# Mutating a minibinder against an archaeal gamma carbonic anhydrase family protein

The target was a gamma carbonic anhydrase family protein from Archaea.

Target sequence: MKLSYKDKQPTISNAFFVAKNASIIGDVRLRNDTMVFFNAVLRGEDKPVVVEERSAVLDNAFVEGSRIGGGSLISHGATVHFAEIGEKVLIGIGAIVLDECIINQGAVIGAGAVVLSGTEVGENSLYTGVPAEKVKNIQGEKRVNTALASLREKCKHYHES

Starting minibinder sequence: GKTEEEFARLAQLLFKLIAVQAKLAKKLPKYFEDDDDEDADFPGKDPEIQKLIQENRRVAQQFQQAEDRLKERHGFSAADLQAFFKAVAAEKQQ

Folding the sequences together gives this model.
Amino acid sequence: MKLSYKDKQPTISNAFFVAKNASIIGDVRLRNDTMVFFNAVLRGEDKPVVVEERSAVLDNAFVEGSRIGGGSLISHGATVHFAEIGEKVLIGIGAIVLDECIINQGAVIGAGAVVLSGTEVGENSLYTGVPAEKVKNIQGEKRVNTALASLREKCKHYHES
Amino acid sequence: GKTEEEFARLAQLLFKLIAVQAKLAKKLPKYFEDDDDEDADFPGKDPEIQKLIQENRRVAQQFQQAEDRLKERHGFSAADLQAFFKAVAAEKQQ
Repeated sequence: MKLSYKDKQPTISNAFFVAKNASIIGDVRLRNDTMVFFNAVLRGEDKPVVVEERSAVLDNAFVEGSRIGGGSLISHGATVHFAEIGEKVLIGIGAIVLDECIINQGAVIGAGAVVLSGTEVGENSLYTGVPAEKVKNIQGEKRVNTALASLREKCKHYHES
Repeated sequence: GKTEEEFARLAQLLFKLIAVQAKLAKKLPKYFEDDDDEDADFPGKDPEIQKLIQENRRVAQQFQQAEDRLKERHGFSAADLQAFFKAVAAEKQQ
């Protein structure tokens, strides 16, 4: 479902997959080869949502007023609220990224982690827990590239019955 | 006082977030391991999983609103609040 909000409307460039039951509301910009999965909500009312090239927003995820850097993955049920997500970042299952966070390139936010408002997560860092704290350095790009490749292959097999 | 009540509210909301994380980890143990990769076969249609995700989001939004009130109306910095939350979370995990 695509919905305008005031004079703001979605802009979808050559997306690879956009689920019919995803909610794409207001100024939401989906760049080339992006994937938006089932029941995801992208809300660009007060601030735009920009999903850069090859990034994916998975089932039941919620993204509001945020930029998602290229080749990044917002996993199942994750929430990204008024934040900046860098390139090749993994936001884990059910993780929450709160207002004014900056998640730098190659970072991994562990499943269920809560990144408190105003936190800057360093490049190639693994953060876990509530509140999220750095656990170690990590090669987030490798994890994200593997996951995105699997997702793109999976998308080729969805068929109406 | 009112400030004390709002900090108690924030602590309560943080505990709810921790509890939802624990419930998700119990239902999805393979996804909560440090070395586990994301899995495209995630059971997103499971009503219990969807309910937990919705609760997590609702509590997170309430948490953000409560935090904003403390910053805006009572002058606490983000650093003050982060220190508070880390102390509360450390006590909960013991």

All structures and binding effects described here came from computational prediction, and none was measured in an experiment.

## Design 1: I18M, Q21N and A78Q

Combining I18M, Q21N and A78Q increased predicted affinity over the starting binder. In the binder's first helix, Met18 packed on target Val130 as isoleucine had, while the shorter Asn21 stayed against target Gly112, hydrogen-bonded to its backbone and also touched Val130. In the third helix, Gln78 reached the backbone of target Ser117, which alanine had not. The new hydrogen bonds plausibly helped, although no mutation was tested alone. All three were carried forward as the running best.

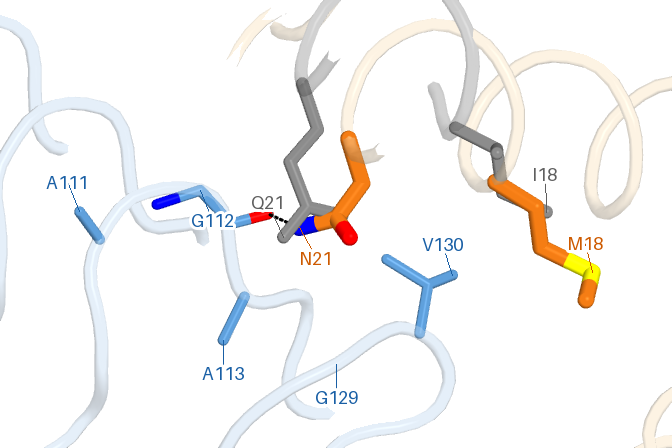
Q21N and I18M near target Gly112 and Val130, with old side chains in gray, new ones in orange and target residues in blue. Dashes in these pictures mark polar contacts in a single prediction; the text counts only contacts that most of the models share.

## Design 2: F42N and Q82R

With F42N and Q82R, the binder was predicted to bind worse than the running best. Phe42, in the binder's long loop, had packed on target His76, whereas the small, polar asparagine found no lasting partner. Arg82, in the third helix, kept glutamine's hydrogen bonds to target Ser117 and Thr119 and added one to the Gly118 backbone. The lost aromatic contact was therefore the likelier cause. The pair was discarded.

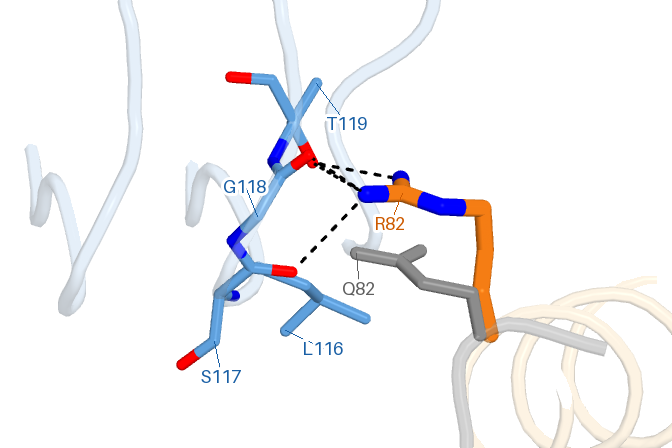
Q82R beside target Leu116, Ser117, Gly118 and Thr119.

## Design 3: L24R and E38D

L24R and E38D together decreased predicted affinity sharply. Leu24, in the first helix, had only grazed target Gly112, and arginine hydrogen-bonded to the backbone of target Gly94. Neither acid at loop position 38 made a steady contact. Meanwhile, the binder lost Leu17's packing on target Val114 and the hydrogen bonds from Asn21 to target Gly112 and from Asp34 to target Arg143. Accommodating arginine may have disturbed its neighbors. Neither mutation was kept.

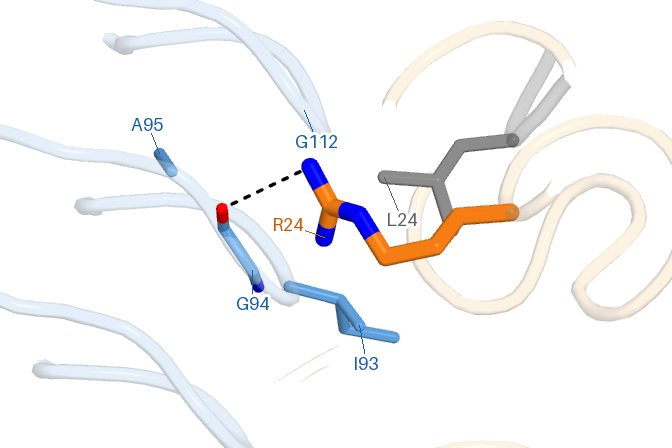
L24R near target Ile93, Gly94, Ala95 and Gly112.

## Design 4: F42R and R57K

The binder carrying F42R and R57K was predicted to bind far worse and was set aside. Previously, Phe42 had rested on target His76, and Arg57, in the second helix, had hydrogen-bonded to target Thr79 and the backbones of Asn60, Gly77 and Ala78. The mutant could not be placed reliably on the target, so its contacts were unknown, and either substitution could have been responsible.

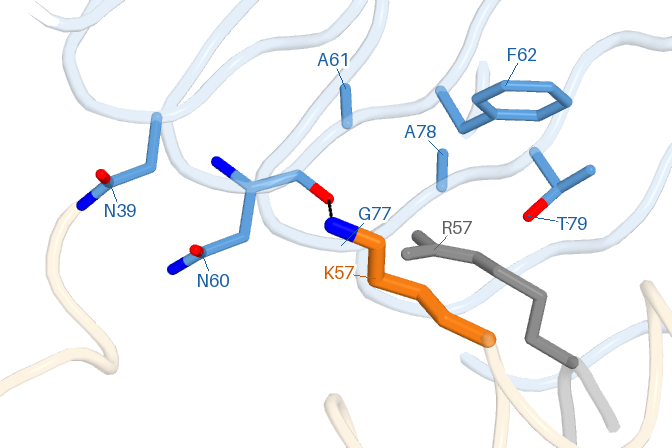
R57K with target residues including Asn60, Gly77, Ala78 and Thr79.

## Design 5: L17A

L17A alone caused a large decrease in predicted affinity. Leu17, in the binder's first helix, had packed on target Val114, but alanine merely brushed Val114 and Val130. A methyl group was apparently too short to cover this hydrophobic patch. Leucine was retained.

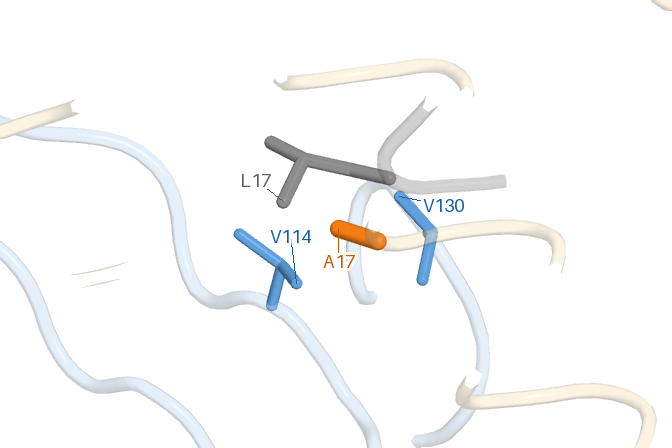
L17A opposite target Val114 and Val130.

## Design 6: N21M and R57K

Predicted affinity decreased when N21M was paired with R57K. Met21 packed on target Gly112, Gly129 and Val130 but lacked asparagine's hydrogen bond to the Gly112 backbone. Lys57 lay against target Phe62 and made none of arginine's hydrogen bonds. Both mutations traded directional polar contacts for packing, probably a poor exchange beside exposed backbone. The running best stood.

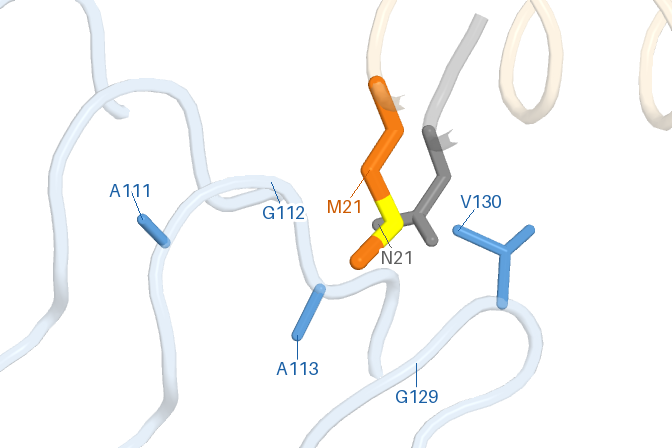
N21M near target Gly112, Gly129 and Val130.

## Design 7: D41L

The single mutation D41L increased predicted affinity. In the running best, the binder's loop residue Asp41 had no steady contact with the target. Leucine packed on target Leu73 and Ala147, and binder Pro43 gained contact with target His76, although binder Tyr31 left target Ile93. A nonpolar side chain seemed to suit this hydrophobic surface better than a carboxylate, which is costly to strip of water. This design became the running best.

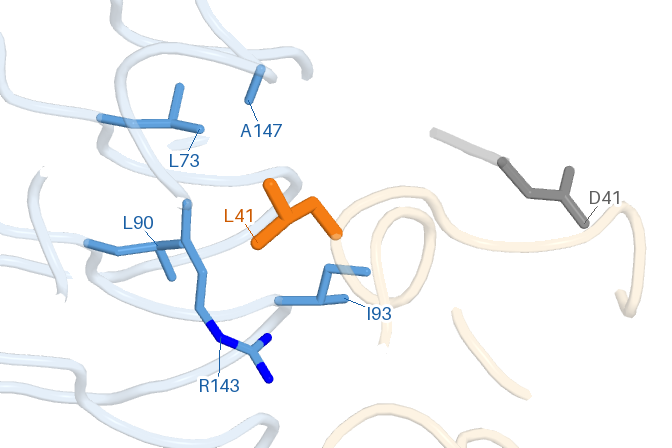
D41L near target Leu73 and Ala147, with the old binder laid onto the new pose.

## Design 8: Q64L

Q64L, in the second helix, left the binder predicted to bind worse. Gln64 had hydrogen-bonded to target Ser117, and leucine packed on target His81 instead. Other contacts shifted too, with binder Leu17 moving from target Val114 to Ile96. The new packing apparently did not repay the lost hydrogen bond and the rearrangement, so glutamine stayed.

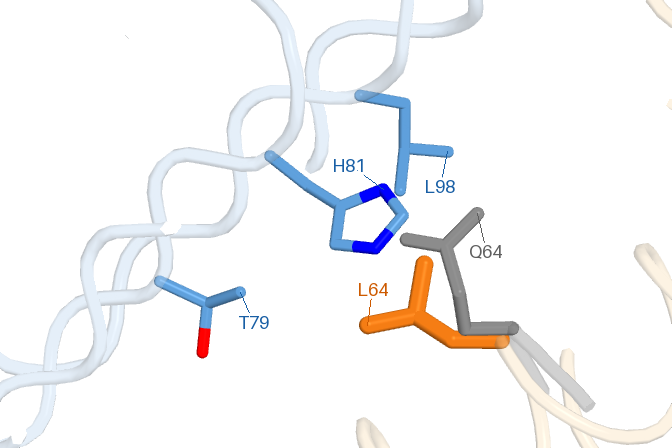
Q64L near target Thr79, His81 and Leu98, with the old binder superimposed on the new pose.

## Design 9: L28Y, P43K and Q93E

Introducing L28Y, P43K and Q93E decreased predicted affinity. In the binder's loop, Tyr28 kept leucine's contact with target Ile93 and added Ala111. Pro43 had packed on target His76 and Ile93, whereas lysine hardly reached Ile93. Binder position 93, in the third helix, had no stable contact before or after. Losing proline's packing, and perhaps its stiffening of the loop, was a plausible cause. The set was dropped.

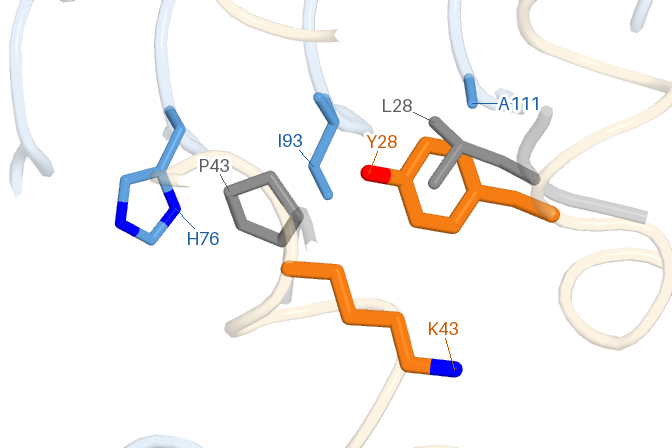
L28Y and P43K around target His76, Ile93 and Ala111.

## Design 10: L14I and N21I

A large decrease in predicted affinity followed L14I and N21I, both in the first helix. Leu14's faint contact with target Val130 disappeared. Ile21 packed on target Gly112, Gly129 and Val130 as asparagine had, but could not hydrogen-bond to Gly112. As with Met21, this suggested that a nonpolar side chain did only part of the job, though neither replacement was tested alone. Both mutations were rejected.

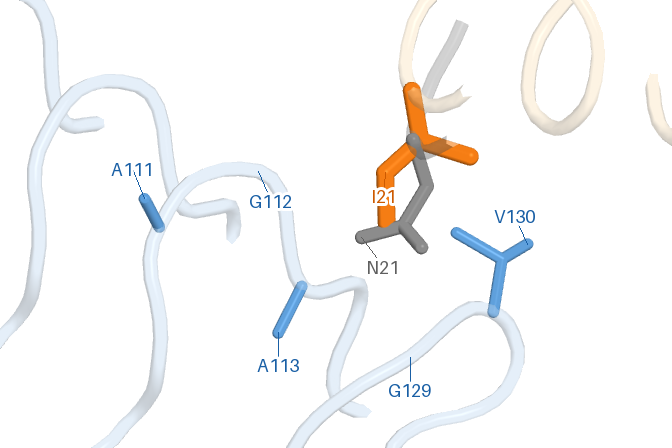
N21I against target Gly112, Gly129 and Val130.

## Design 11: R57M

With R57M as its only mutation, the binder was predicted to bind far worse. Methionine packed on target Asn60 and Gly77, but arginine's hydrogen bonds to those residues, Ala78 and Thr79 were gone, and the binder shifted on the target. Arginine's guanidinium group can donate hydrogen bonds in several directions and probably anchored the second helix, a reading consistent with both lysine-containing designs. Arg57 was kept.

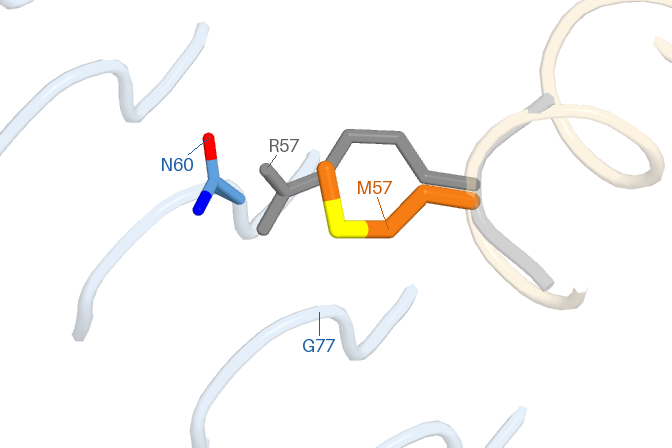
R57M beside target Asn60 and Gly77, with the old binder laid onto the new pose.

## Design 12: Q82R and Q93R

Q82R and Q93R, both in the third helix, increased predicted affinity. Arg82 kept glutamine's hydrogen bond to the backbone of target Ser117, added one to Gly118 and packed on Leu116, Gly118 and Thr119. Arg93 reached the backbone of target Val130, where glutamine had made no steady contact. Long hydrogen-bond donors seemed suited to both sites. Q82R had also appeared in design 2, which further implicated F42N in that loss. Both arginines entered the running best.

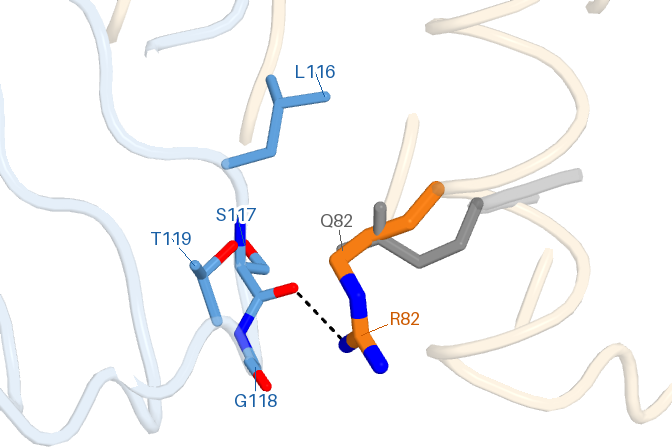
Q82R along target Leu116, Ser117, Gly118 and Thr119.

## Design 13: F32A, Q50E and Q78I

The combination of F32A, Q50E and Q78I was predicted to bind worse. Loop residue Phe32 had packed on target Leu90 and Val108 and made a backbone hydrogen bond to Arg143, while alanine only skimmed Leu126 and Thr128. Position 50, in the second helix, remained marginal to target Asn60. Ile78 packed on target Glu100 and Ser117 but lost glutamine's hydrogen bond to Ser117. The changes at either 32 or 78 could have explained the decline, and none was adopted.

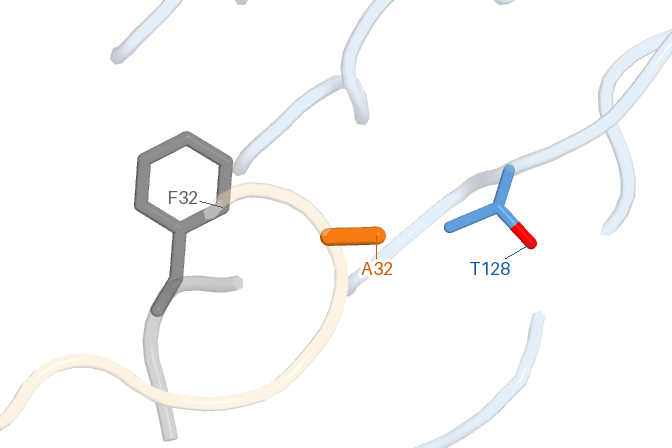
F32A near target Thr128, with the old binder superimposed on the new pose.

## Design 14: K92A

Predicted affinity decreased with K92A, in the binder's third helix. Neither lysine nor alanine had a steady target contact, so direct contacts did not explain the result. Binder Arg82 lost its packing on target Leu116 and Gly118, hinting at an indirect effect. Lysine remained.

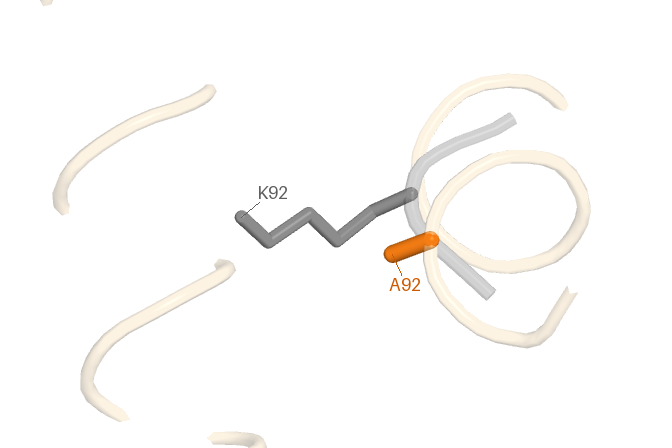
K92A, with no target residue close enough to be drawn.

## Design 15: F32M, N56I and R93F

Together, F32M, N56I and R93F greatly decreased predicted affinity. Met32 packed on target Gly110 and Thr128 in place of Leu90 and Val108, and the backbone hydrogen bond to Arg143 was lost. In the second helix, Ile56 still packed on target Ile96 and added Gly112, but gave up asparagine's hydrogen bond to the Gly94 backbone. Phe93 lost arginine's bond to target Val130. Every site thus shed a hydrogen bond, and the losses may have added up. The running best was unchanged.

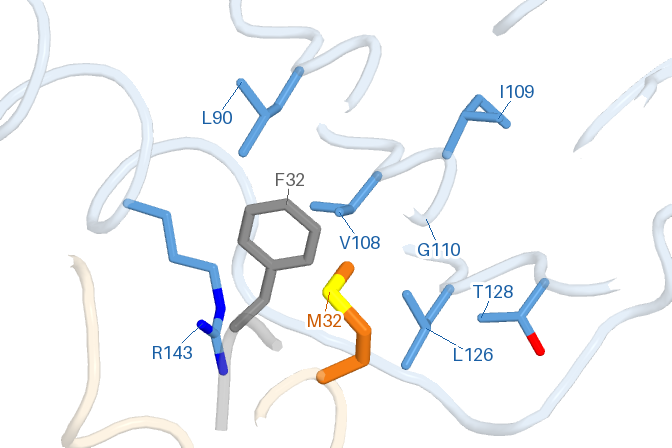
F32M among target Leu90, Val108, Gly110, Thr128 and Arg143.

## Design 16: A25Q, K45M and D46T

After A25Q, K45M and D46T, the binder was predicted to bind better. Position 25 in the first helix and position 46 in the loop showed no steady target contact with either residue. Met45 packed on target His76 and Ile93, which lysine had not engaged, and binder Phe42 gained target Ala147, although binder Pro43 left His76. Methionine's flexible, nonpolar chain was the likeliest contributor, but it was not tested separately. All three joined the running best.

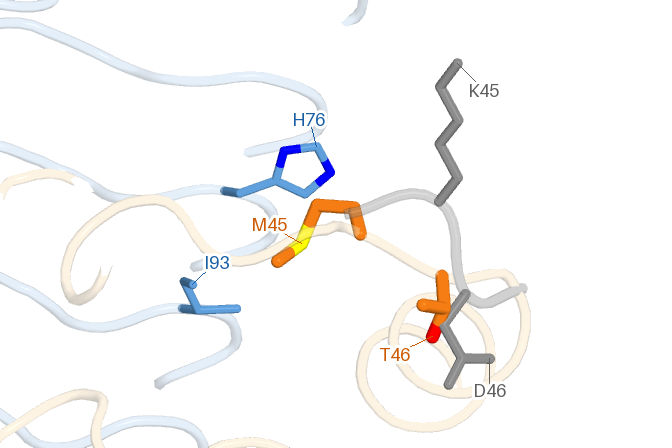
K45M and D46T near target His76 and Ile93.

## Design 17: F32R and F85A

F32R with F85A increased predicted affinity. Arg32 gave up phenylalanine's packing on target Val108, Gly110 and Ala111 and made a backbone hydrogen bond to Arg143. In the third helix, Ala85 only lightly touched target Leu116, on which phenylalanine had packed. However, binder Tyr31 now packed on target Val108, Leu126 and Ile138. The loop may have rearranged so that tyrosine took over the hydrophobic role, something not seen with Ala32 or Met32. The mutations' separate effects were unresolved, and both were kept.

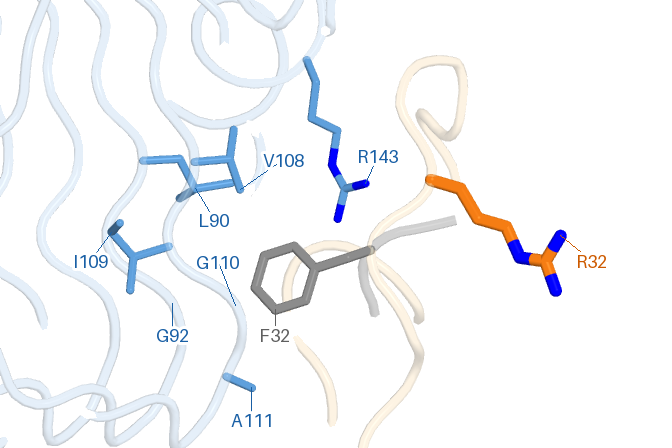
F32R near target Val108, Gly110, Ala111 and Arg143.

## The final design

Design 17 was the best overall. It was predicted to bind far better than the starting binder, with a confidently modelled interface, and carried I18M, Q21N, A25Q, F32R, D41L, K45M, D46T, A78Q, Q82R, F85A and Q93R.

Final sequence: GKTEEEFARLAQLLFKLMAVNAKLQKKLPKYREDDDDEDALFPGMTPEIQKLIQENRRVAQQFQQAEDRLKERHGFSQADLRAFAKAVAAEKRQ

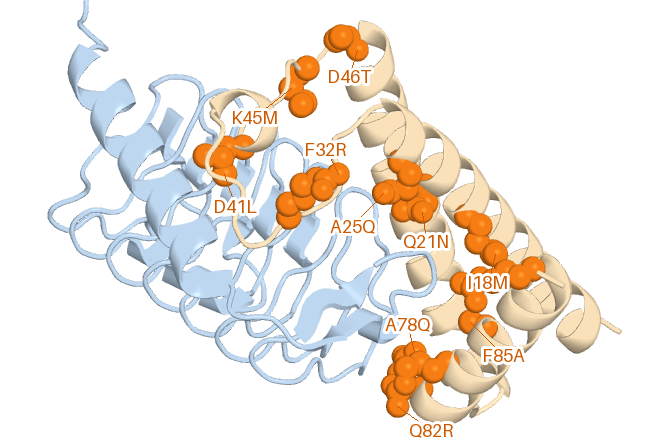
The final complex, with the target in pale blue, the binder in pale orange and side chains that differ from the start as orange spheres.

## What the predictions favored for this target

The predictions favored hydrogen-bond donors facing the target's exposed backbone. The clearest case was binder Arg57, at target Asn60, Gly77, Ala78 and Thr79. Binder Gln64 was also preferred to leucine beside target Ser117. Evidence from combined mutations supported binder Asn21 at target Gly112, Asn56 at Gly94, Gln78 and Arg82 around Ser117 and Gly118, and Arg93 at Val130.

Hydrophobic patches called for substantial nonpolar side chains. Single mutations supported binder Leu17 against target Val114 and Leu41 near target Ala147. In the final model, the binder's loop also placed Phe42 on target Leu58, Ala147 and Leu151, Pro43 and Met45 on Ile93, and Tyr31 on Leu90, Val108, Leu126 and Ile138.

The predictions argued against exchanging the binder's hydrogen bonds for packing alone, shrinking Leu17, or putting polar residues at positions 42 and 43. Lys92 was worth retaining despite its lack of direct contact. Large aromatic residues were not needed everywhere, since the best design did without both Phe32 and Phe85.